# Design review: a minibinder for Clostridiaceae sigma-24

## The target and its site

The target was RNA polymerase subunit sigma-24 from Clostridiaceae, one of the sigma factors that direct bacterial transcription to promoters.

Target sequence: MALTDQELIEKILKGEGELFEELIRRYKNGVYSLCLRMLGNTEDAKDMAQETFIKCYHALGKYSREYKFSTWLFKIATNLCIDEHRKRKAKLMPLDEQLYMPYDTVSAETMYFHQTNRQEIERAIGELSQEYRILILLYHKEGLSYQQICDMLQLPMSKVKNRLHRARHMLKDRLKEIKEEESIWTAKELQI

Starting binder, 64 residues: MAFDELSPEGKARELEAVRQIAQSYLNDKDDEDLLEVESEYPGAYDELYFEIVLAPESSWDEDR

The predicted pose of the binder on its target:
């Protein structure tokens, strides 16, 4: 079986730095997709995805295994895209407007995007049957381990893993459908 | 040989190696998965959305 992200990171931190290529291979499409949607331009997105992996490798010793690597990597990529977006807006604004934009509020467009996506996720979760929905909520939202979920729900580990895996697939499919619906709605609102 | 133990010159070499590897994967003109990503409609992302939709399915097997 392939090594988990955690197992790879443990080896990399012990000096097997060449194994970081496997993390790049696993995450390049997701990181690029995020950067492309945040920056709107393929060359800028490729540059930012590269910078995400460089910053990730540089900071890997600060990674805490109490978080999933994907979550930590997502934060790195998002922060870099926000910083890049902020720099672009600063170059396009008069100097006095730059002085009046608080650092924390410059990401209003990013907050709007995150809030919209959160509503889509809540909608998709709400459409799951209860046996799948509870597992998604306990694991992804409440942060329980698989063993804690097994104990709480009185389920075997195999059932927790299999049902959670299936629930993730159902969510993935549903979230893609919702994104397609939003594209149609946005075009109609803009009358494009 | 851990990255944090390297000299400044050693760290620079390692970071440059990471840059070159990432560049190789991201600039592959024949990568069909990257071409598909480029054709997708832009949208905002949540942490959970990233984990479910964008991250590799192999990441789903990790326990907290």

The site was broad and mostly helical. The binder's first helix lay along target I24, Q50, F53, I54 and Y57. Its second helix crossed target Y32 and continued toward target I121, H140 and L175, while its tail reached target Y146 and R168.

Every structure here was computed, and each statement about binding rests on a calculated assessment of the interface, with no experiment behind it. Each round applied replacements to the incumbent, the best design up to that point.

## The first helix and the tail

Round 1 tried A22L+D63L, which was far less likely to bind, by the model. Binder A22, in the first helix, had nestled against target I24, Q50 and F53, and D63 in the tail had hydrogen-bonded to the backbone of target Y146. Leucine may have crowded the first site and could offer no side-chain hydrogen bond at the second, but the variant had no reliable pose to test either idea.

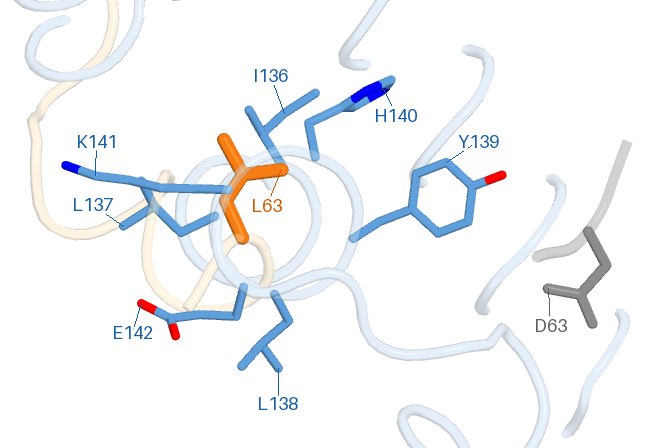
D63L laid onto the earlier pose, with the old side chain gray, the new one orange and target residues I136 through E142 blue. Here and below, any dashes link polar atoms that lie close in one sampled model; the description keeps to bonds found in a majority of the models.

In round 2, Q23R was computed to be unfavorable. The first-helix glutamine had rested against target Q50, and the variant could not be placed with confidence. Since this replacement came alone, it suggested that a longer, positive side chain suited the spot less well than a neutral amide.

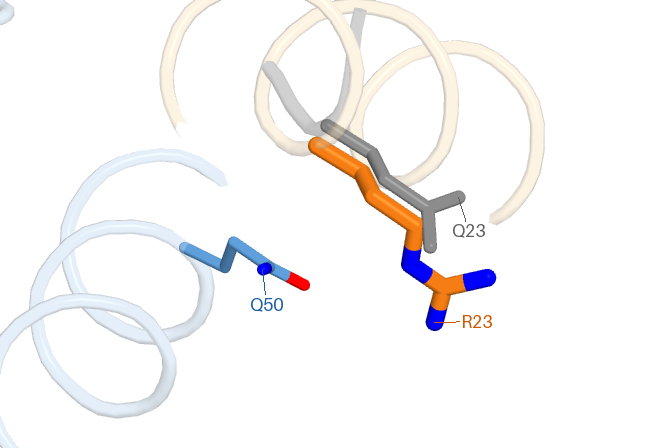
Q23R, shown with target Q50.

Round 3 combined R19D+Y25H+L54F+D63V, and predicted binding became much less likely. In the first helix, R19 had touched target I54, while Y25 had hydrogen-bonded to target E21 and covered target I24, R25 and K28. Binder L54 had met target S33, and D63 again lost its polar group. Without a dependable pose, no single replacement could be blamed.

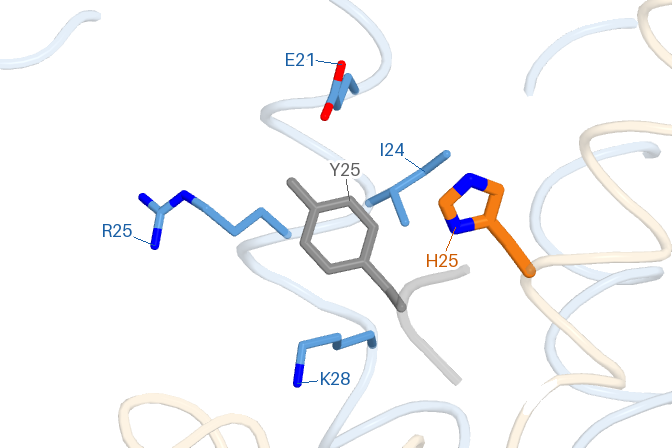
Y25H laid onto the earlier pose, with target E21, I24, R25 and K28.

P56V, in round 4, left the design less likely to bind, by the model. The proline sat in the loop after the second helix, against target R26 and Y27. Its ring may have held a useful turn that valine could not, although the variant's placement was too uncertain to tell.

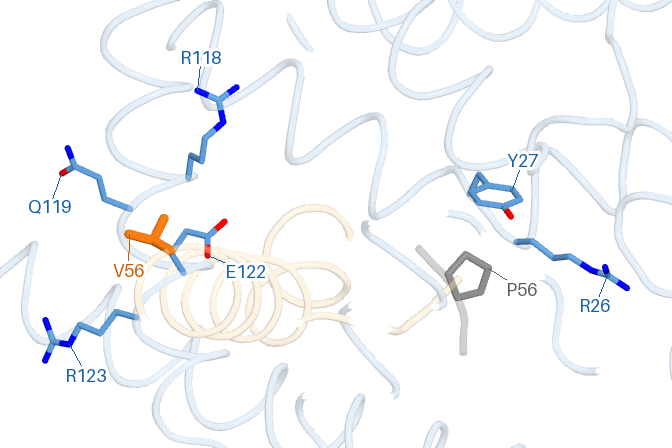
P56V laid onto the earlier pose, with target residues including R26, Y27, R118 and E122.

Round 5 brought D33V+A44V+E62I+R64W, a set computed to be unfavorable. Binder D33 and A44, in the second helix, had only grazed the target. In the tail, E62 had hydrogen-bonded to the backbone of target D5 and Q6, and R64 to that of target Y139. Hydrophobic side chains may have suited this polar tail poorly, but no trustworthy pose emerged.

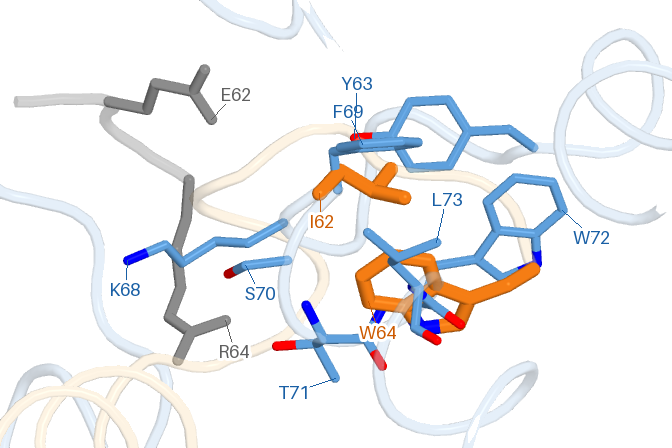
E62I and R64W laid onto the earlier pose, with target Y63 and K68 through L73.

## The second helix and its flanks

In round 6, I21T+E38W+D46Y+Y49E was computed to be strongly unfavorable. Binder I21 had contacted target I24, E38 had hydrogen-bonded to target Y32, D46 had formed a salt bridge with target R118, and Y49 had lain against target I121 and L175. The set put polar groups at hydrophobic contacts and bulky rings at polar ones. Either mismatch could explain why the variant found no clear pose.

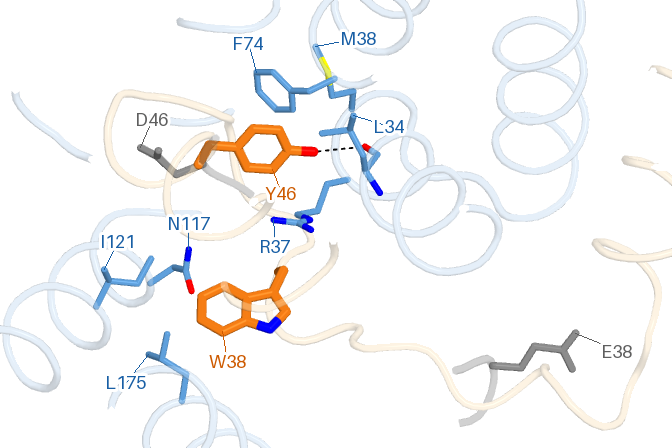
D46Y and E38W, with target residues including R37, F74, I121 and L175.

Round 7, I21A+E47D+E51R+S59A, was also far less likely to bind in the model. Alanine shortened the side chain facing target I24. Binder E47 and E51 had both hydrogen-bonded to target T71, and E51 to target H140 as well, so shortening one and reversing the other's charge may have broken those bonds. Binder S59 had bonded to target K68 through its own backbone. The new contacts could not be established.

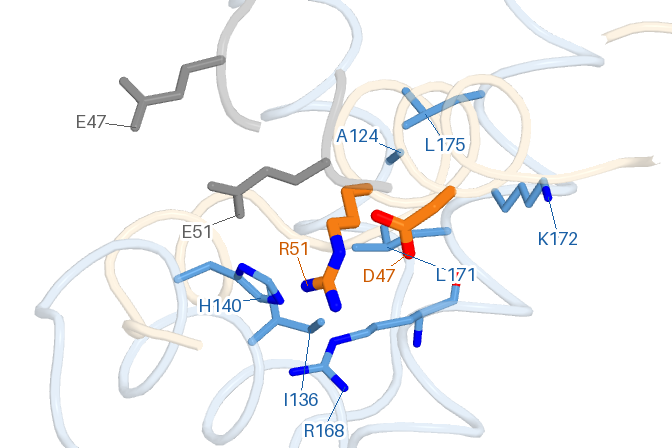
E51R and E47D laid onto the earlier pose, with target residues including H140, R168 and K172.

The model rated round 8, L26Q+L34K+V37Y+Y41L, as highly unfavorable. Binder L26, L34 and V37 had formed a nonpolar cluster around target Y32, and the backbone of Y41 had bonded to target R37. Adding an amide, a charge and a large ring plausibly disrupted that cluster, though the pose was unresolved.

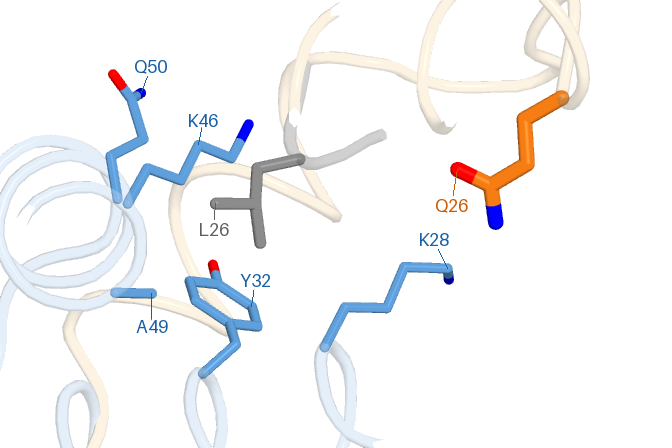
L26Q laid onto the earlier pose, with target K28, Y32, K46, A49 and Q50.

With D46I+E62R in round 9, modelled binding became less likely. Isoleucine could not keep the salt bridge from binder D46 to target R118. Arginine removed the like-charge pairing of binder E62 with target D5, but may have cost that glutamate's hydrogen bonds. No convincing placement resulted, and the starting design remained the incumbent.

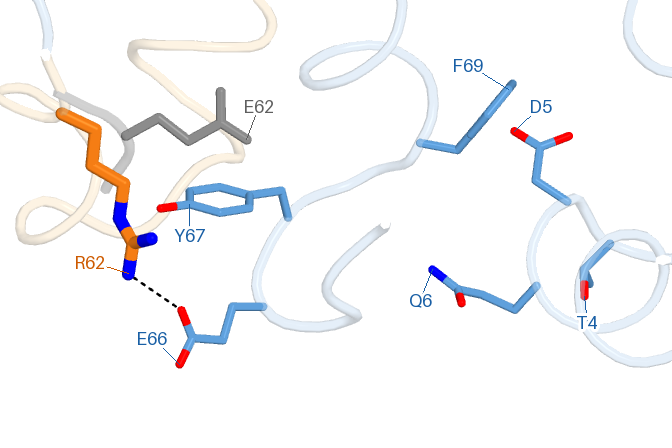
E62R, with target residues including T4, D5 and Q6.

## The target-facing sides of both long helices

Round 10 tried A17R+Y25L+Y41F+L48I, which was more likely to bind, by the model, and became the incumbent. Binder A17 had lacked a steady partner, whereas arginine reached from the first helix to hydrogen-bond with target Y57 and the backbone of target G17. Binder L25 gave up tyrosine's bond to target E21 but still lay against target I24, R25 and K28, whose carbon stretches can suit leucine.

In the second helix, F41 lost the backbone bond to target R37 and only brushed it, while I48 kept target I121 and H140 and added K141. Binder I52 also picked up target H140, although some first-helix packing disappeared. The gain could not be assigned to any one replacement.

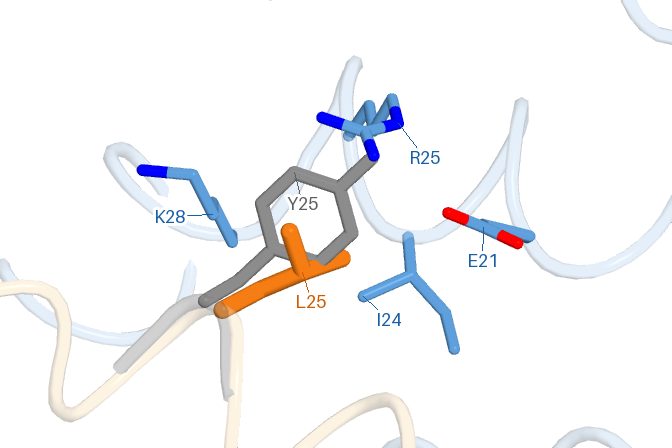
Y25L, with target E21, I24, R25 and K28.

In round 11, A44G left the computed likelihood of binding essentially unchanged and was not kept. In the incumbent, this second-helix alanine had bonded through its backbone to target N117, while glycine held no steady contact. The bond from binder R17 to target Y57 also vanished, suggesting that neither bond was decisive.

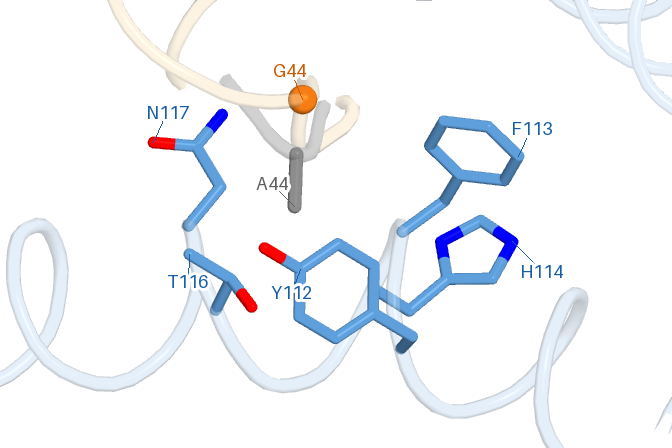
A44G, with target Y112, F113, H114, T116 and N117.

P42K, in round 12, was computed to be favorable and was carried forward. The proline had only skimmed target R37, and lysine had no stable partner, so direct contact did not explain the result. Proline lacks the backbone hydrogen that a helix uses for bonding, and removing it may have let the second helix settle. Consistent with that, binder A44 gained contact with target K141 and I48 with target I125, though L34 lost target N29.

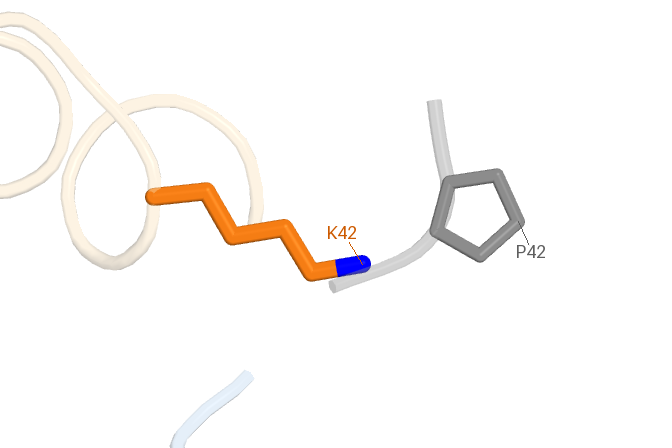
P42K with the old binder laid onto the new pose, and no target residue near enough to draw.

Round 13 introduced V18F+A22Y+L54D+R64Y and made predicted binding far less likely. Binder V18 had fitted among target F20, I54 and Y57, and A22 against target Q50, so aromatic rings may have overfilled this face of the first helix. Binder L54 had no lasting contact by then, while R64 had bonded to the backbone of target Y139. The variant's pose was too doubtful to separate these effects.

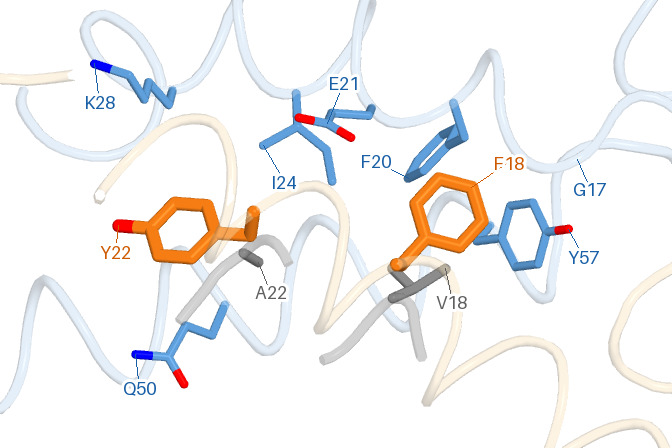
V18F and A22Y laid onto the earlier pose, with target residues including F20, I24, Q50 and Y57.

Round 14 tested V18L alone, and it was computed to be unfavorable. Leucine retained target F20 and Y57 but lost I54. Nearby, binder R17 lost its bond to target G17, and I21 its contact with target I24. Even one extra carbon seemed to disturb the seating of the helix, which also fitted the result for the set containing phenylalanine here.

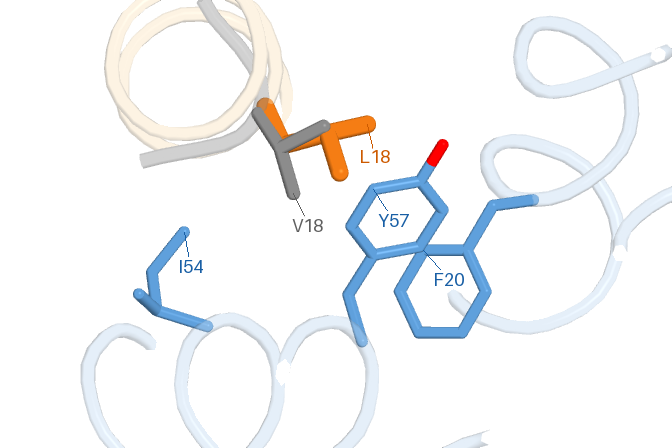
V18L with the old binder laid onto the new pose, beside target F20, I54 and Y57.

## The surface around target Y32 and K28, and the binder's ends

Round 15, M1N+V37L+Y45K+W60T, was about as likely to bind as the incumbent, by the model, and was not adopted. Binder N1 gained contact with target L13, and L37 traded target Y32 and S33 for N29. Binder K45 gave up most of tyrosine's contact with target R118, I121, E122 and I125. In the short third helix, T60 lost tryptophan's broad contact with target H165, R168, H169 and K172, but made hydrogen bonds to target R168 and Y139. Gains and losses may have cancelled.

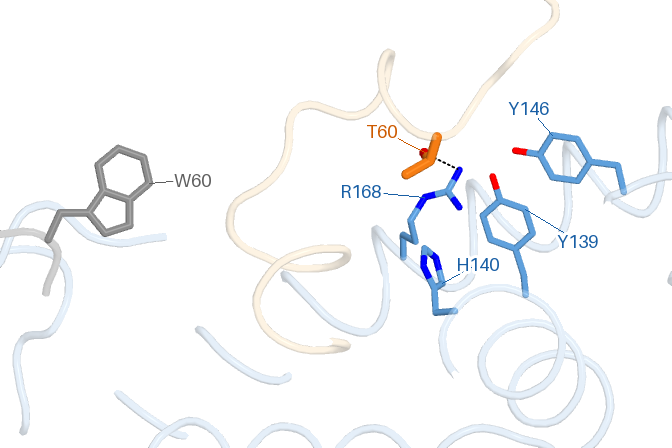
W60T with the old binder laid onto the new pose, beside target Y139, H140, Y146 and R168.

In round 16, V37I+A44G was computed to be favorable, and both replacements entered the incumbent. Binder I37 kept target Y32 and S33 while adding N29, and the backbone of G44 bonded to target K141. Binder L26 regained target Y32, D33 bonded to target N29, and the backbone of K42 bonded to target R118. The earlier neutral result for A44G hinted that isoleucine's longer reach mattered, but that comparison predated P42K and did not settle the credit.

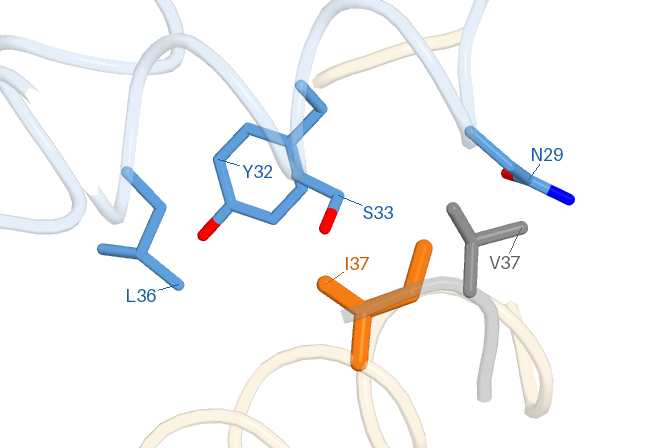
V37I with the old binder laid onto the new pose, beside target N29, Y32, S33 and L36.

E38K, in round 17, made the design far less likely to bind, by the model. The second-helix glutamate had hydrogen-bonded to target Y32 and touched target T42, whereas lysine made only glancing contact with target T105 and S107. Binder L26 lost target Y32 as well, and the salt bridge to target K28 passed from binder D31 to D33. A hydrogen-bond acceptor at position 38 appeared to help organize this patch.

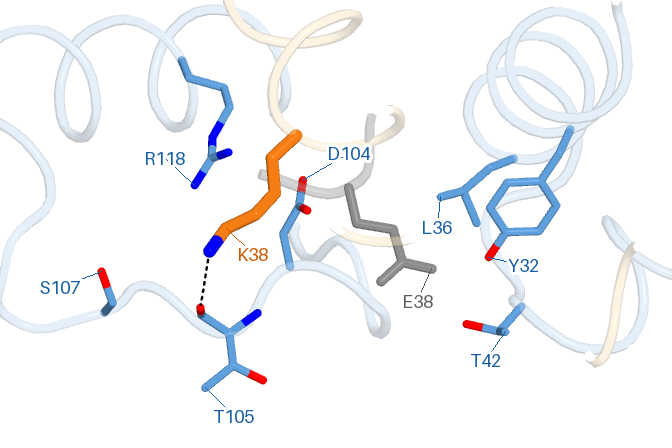
E38K, with target residues including Y32, T42, T105 and S107.

Round 18 tried D31T, which was computed to be strongly unfavorable. In the loop between the long helices, aspartate had formed a salt bridge with target K28. Threonine hydrogen-bonded to target K28 and N29, but the pose shifted: binder L26 lost target Y32, and binder D33 and I37 lost target N29. A new salt bridge from binder D28 to target K28 did not compensate, suggesting that the location of the charge mattered.

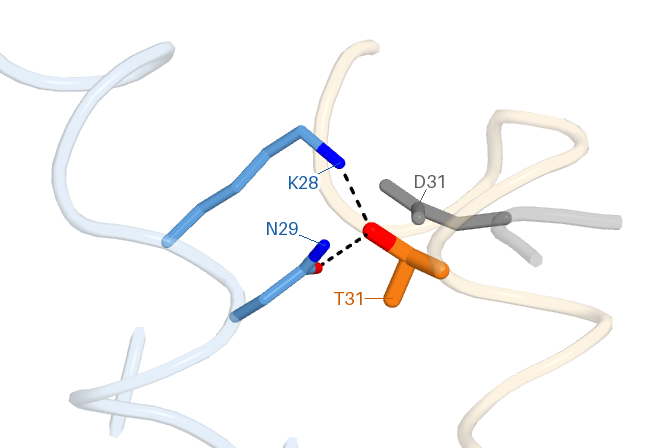
D31T, with target K28 and N29.

## The whole interface

The best design came from round 16 and carried A17R+Y25L+V37I+Y41F+P42K+A44G+L48I. By the model it was far more likely to bind than the start, and its interface was predicted with confidence.

Final sequence: MAFDELSPEGKARELERVRQIAQSLLNDKDDEDLLEIESEFKGGYDEIYFEIVLAPESSWDEDR

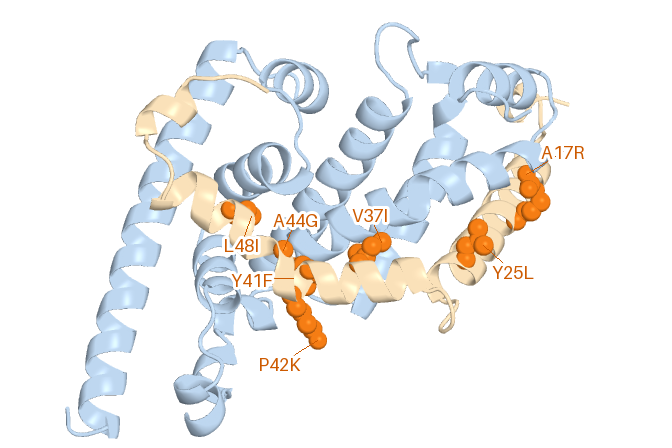
The final complex, with the target pale blue, the binder pale orange and side chains that differ from the start as orange spheres.

Along the binder's first helix, the predictions favored compact nonpolar side chains: V18 against target F20, I54 and Y57, and A22 against target Q50 and F53, with I21 and L25 covering target I24. Around target Y32, they favored aliphatic residues at binder positions 26, 34 and 37. Two binder acids had the clearest support from single replacements, D31 for target K28 and E38 for target Y32.

Farther along, the favored design had no proline at position 42 and spread binder Y45, I48, Y49 and I52 over target I121, I125, H140, L171 and L175. Binder W60 lay against target H165 through K172, and a polar tail bonded to the target's backbone, although none of these contact residues was tested alone. The predictions argued against added bulk at binder position 18 and probably 22, arginine at 23, valine in place of the loop proline at 56, and especially the loss of the acid at 31 or 38.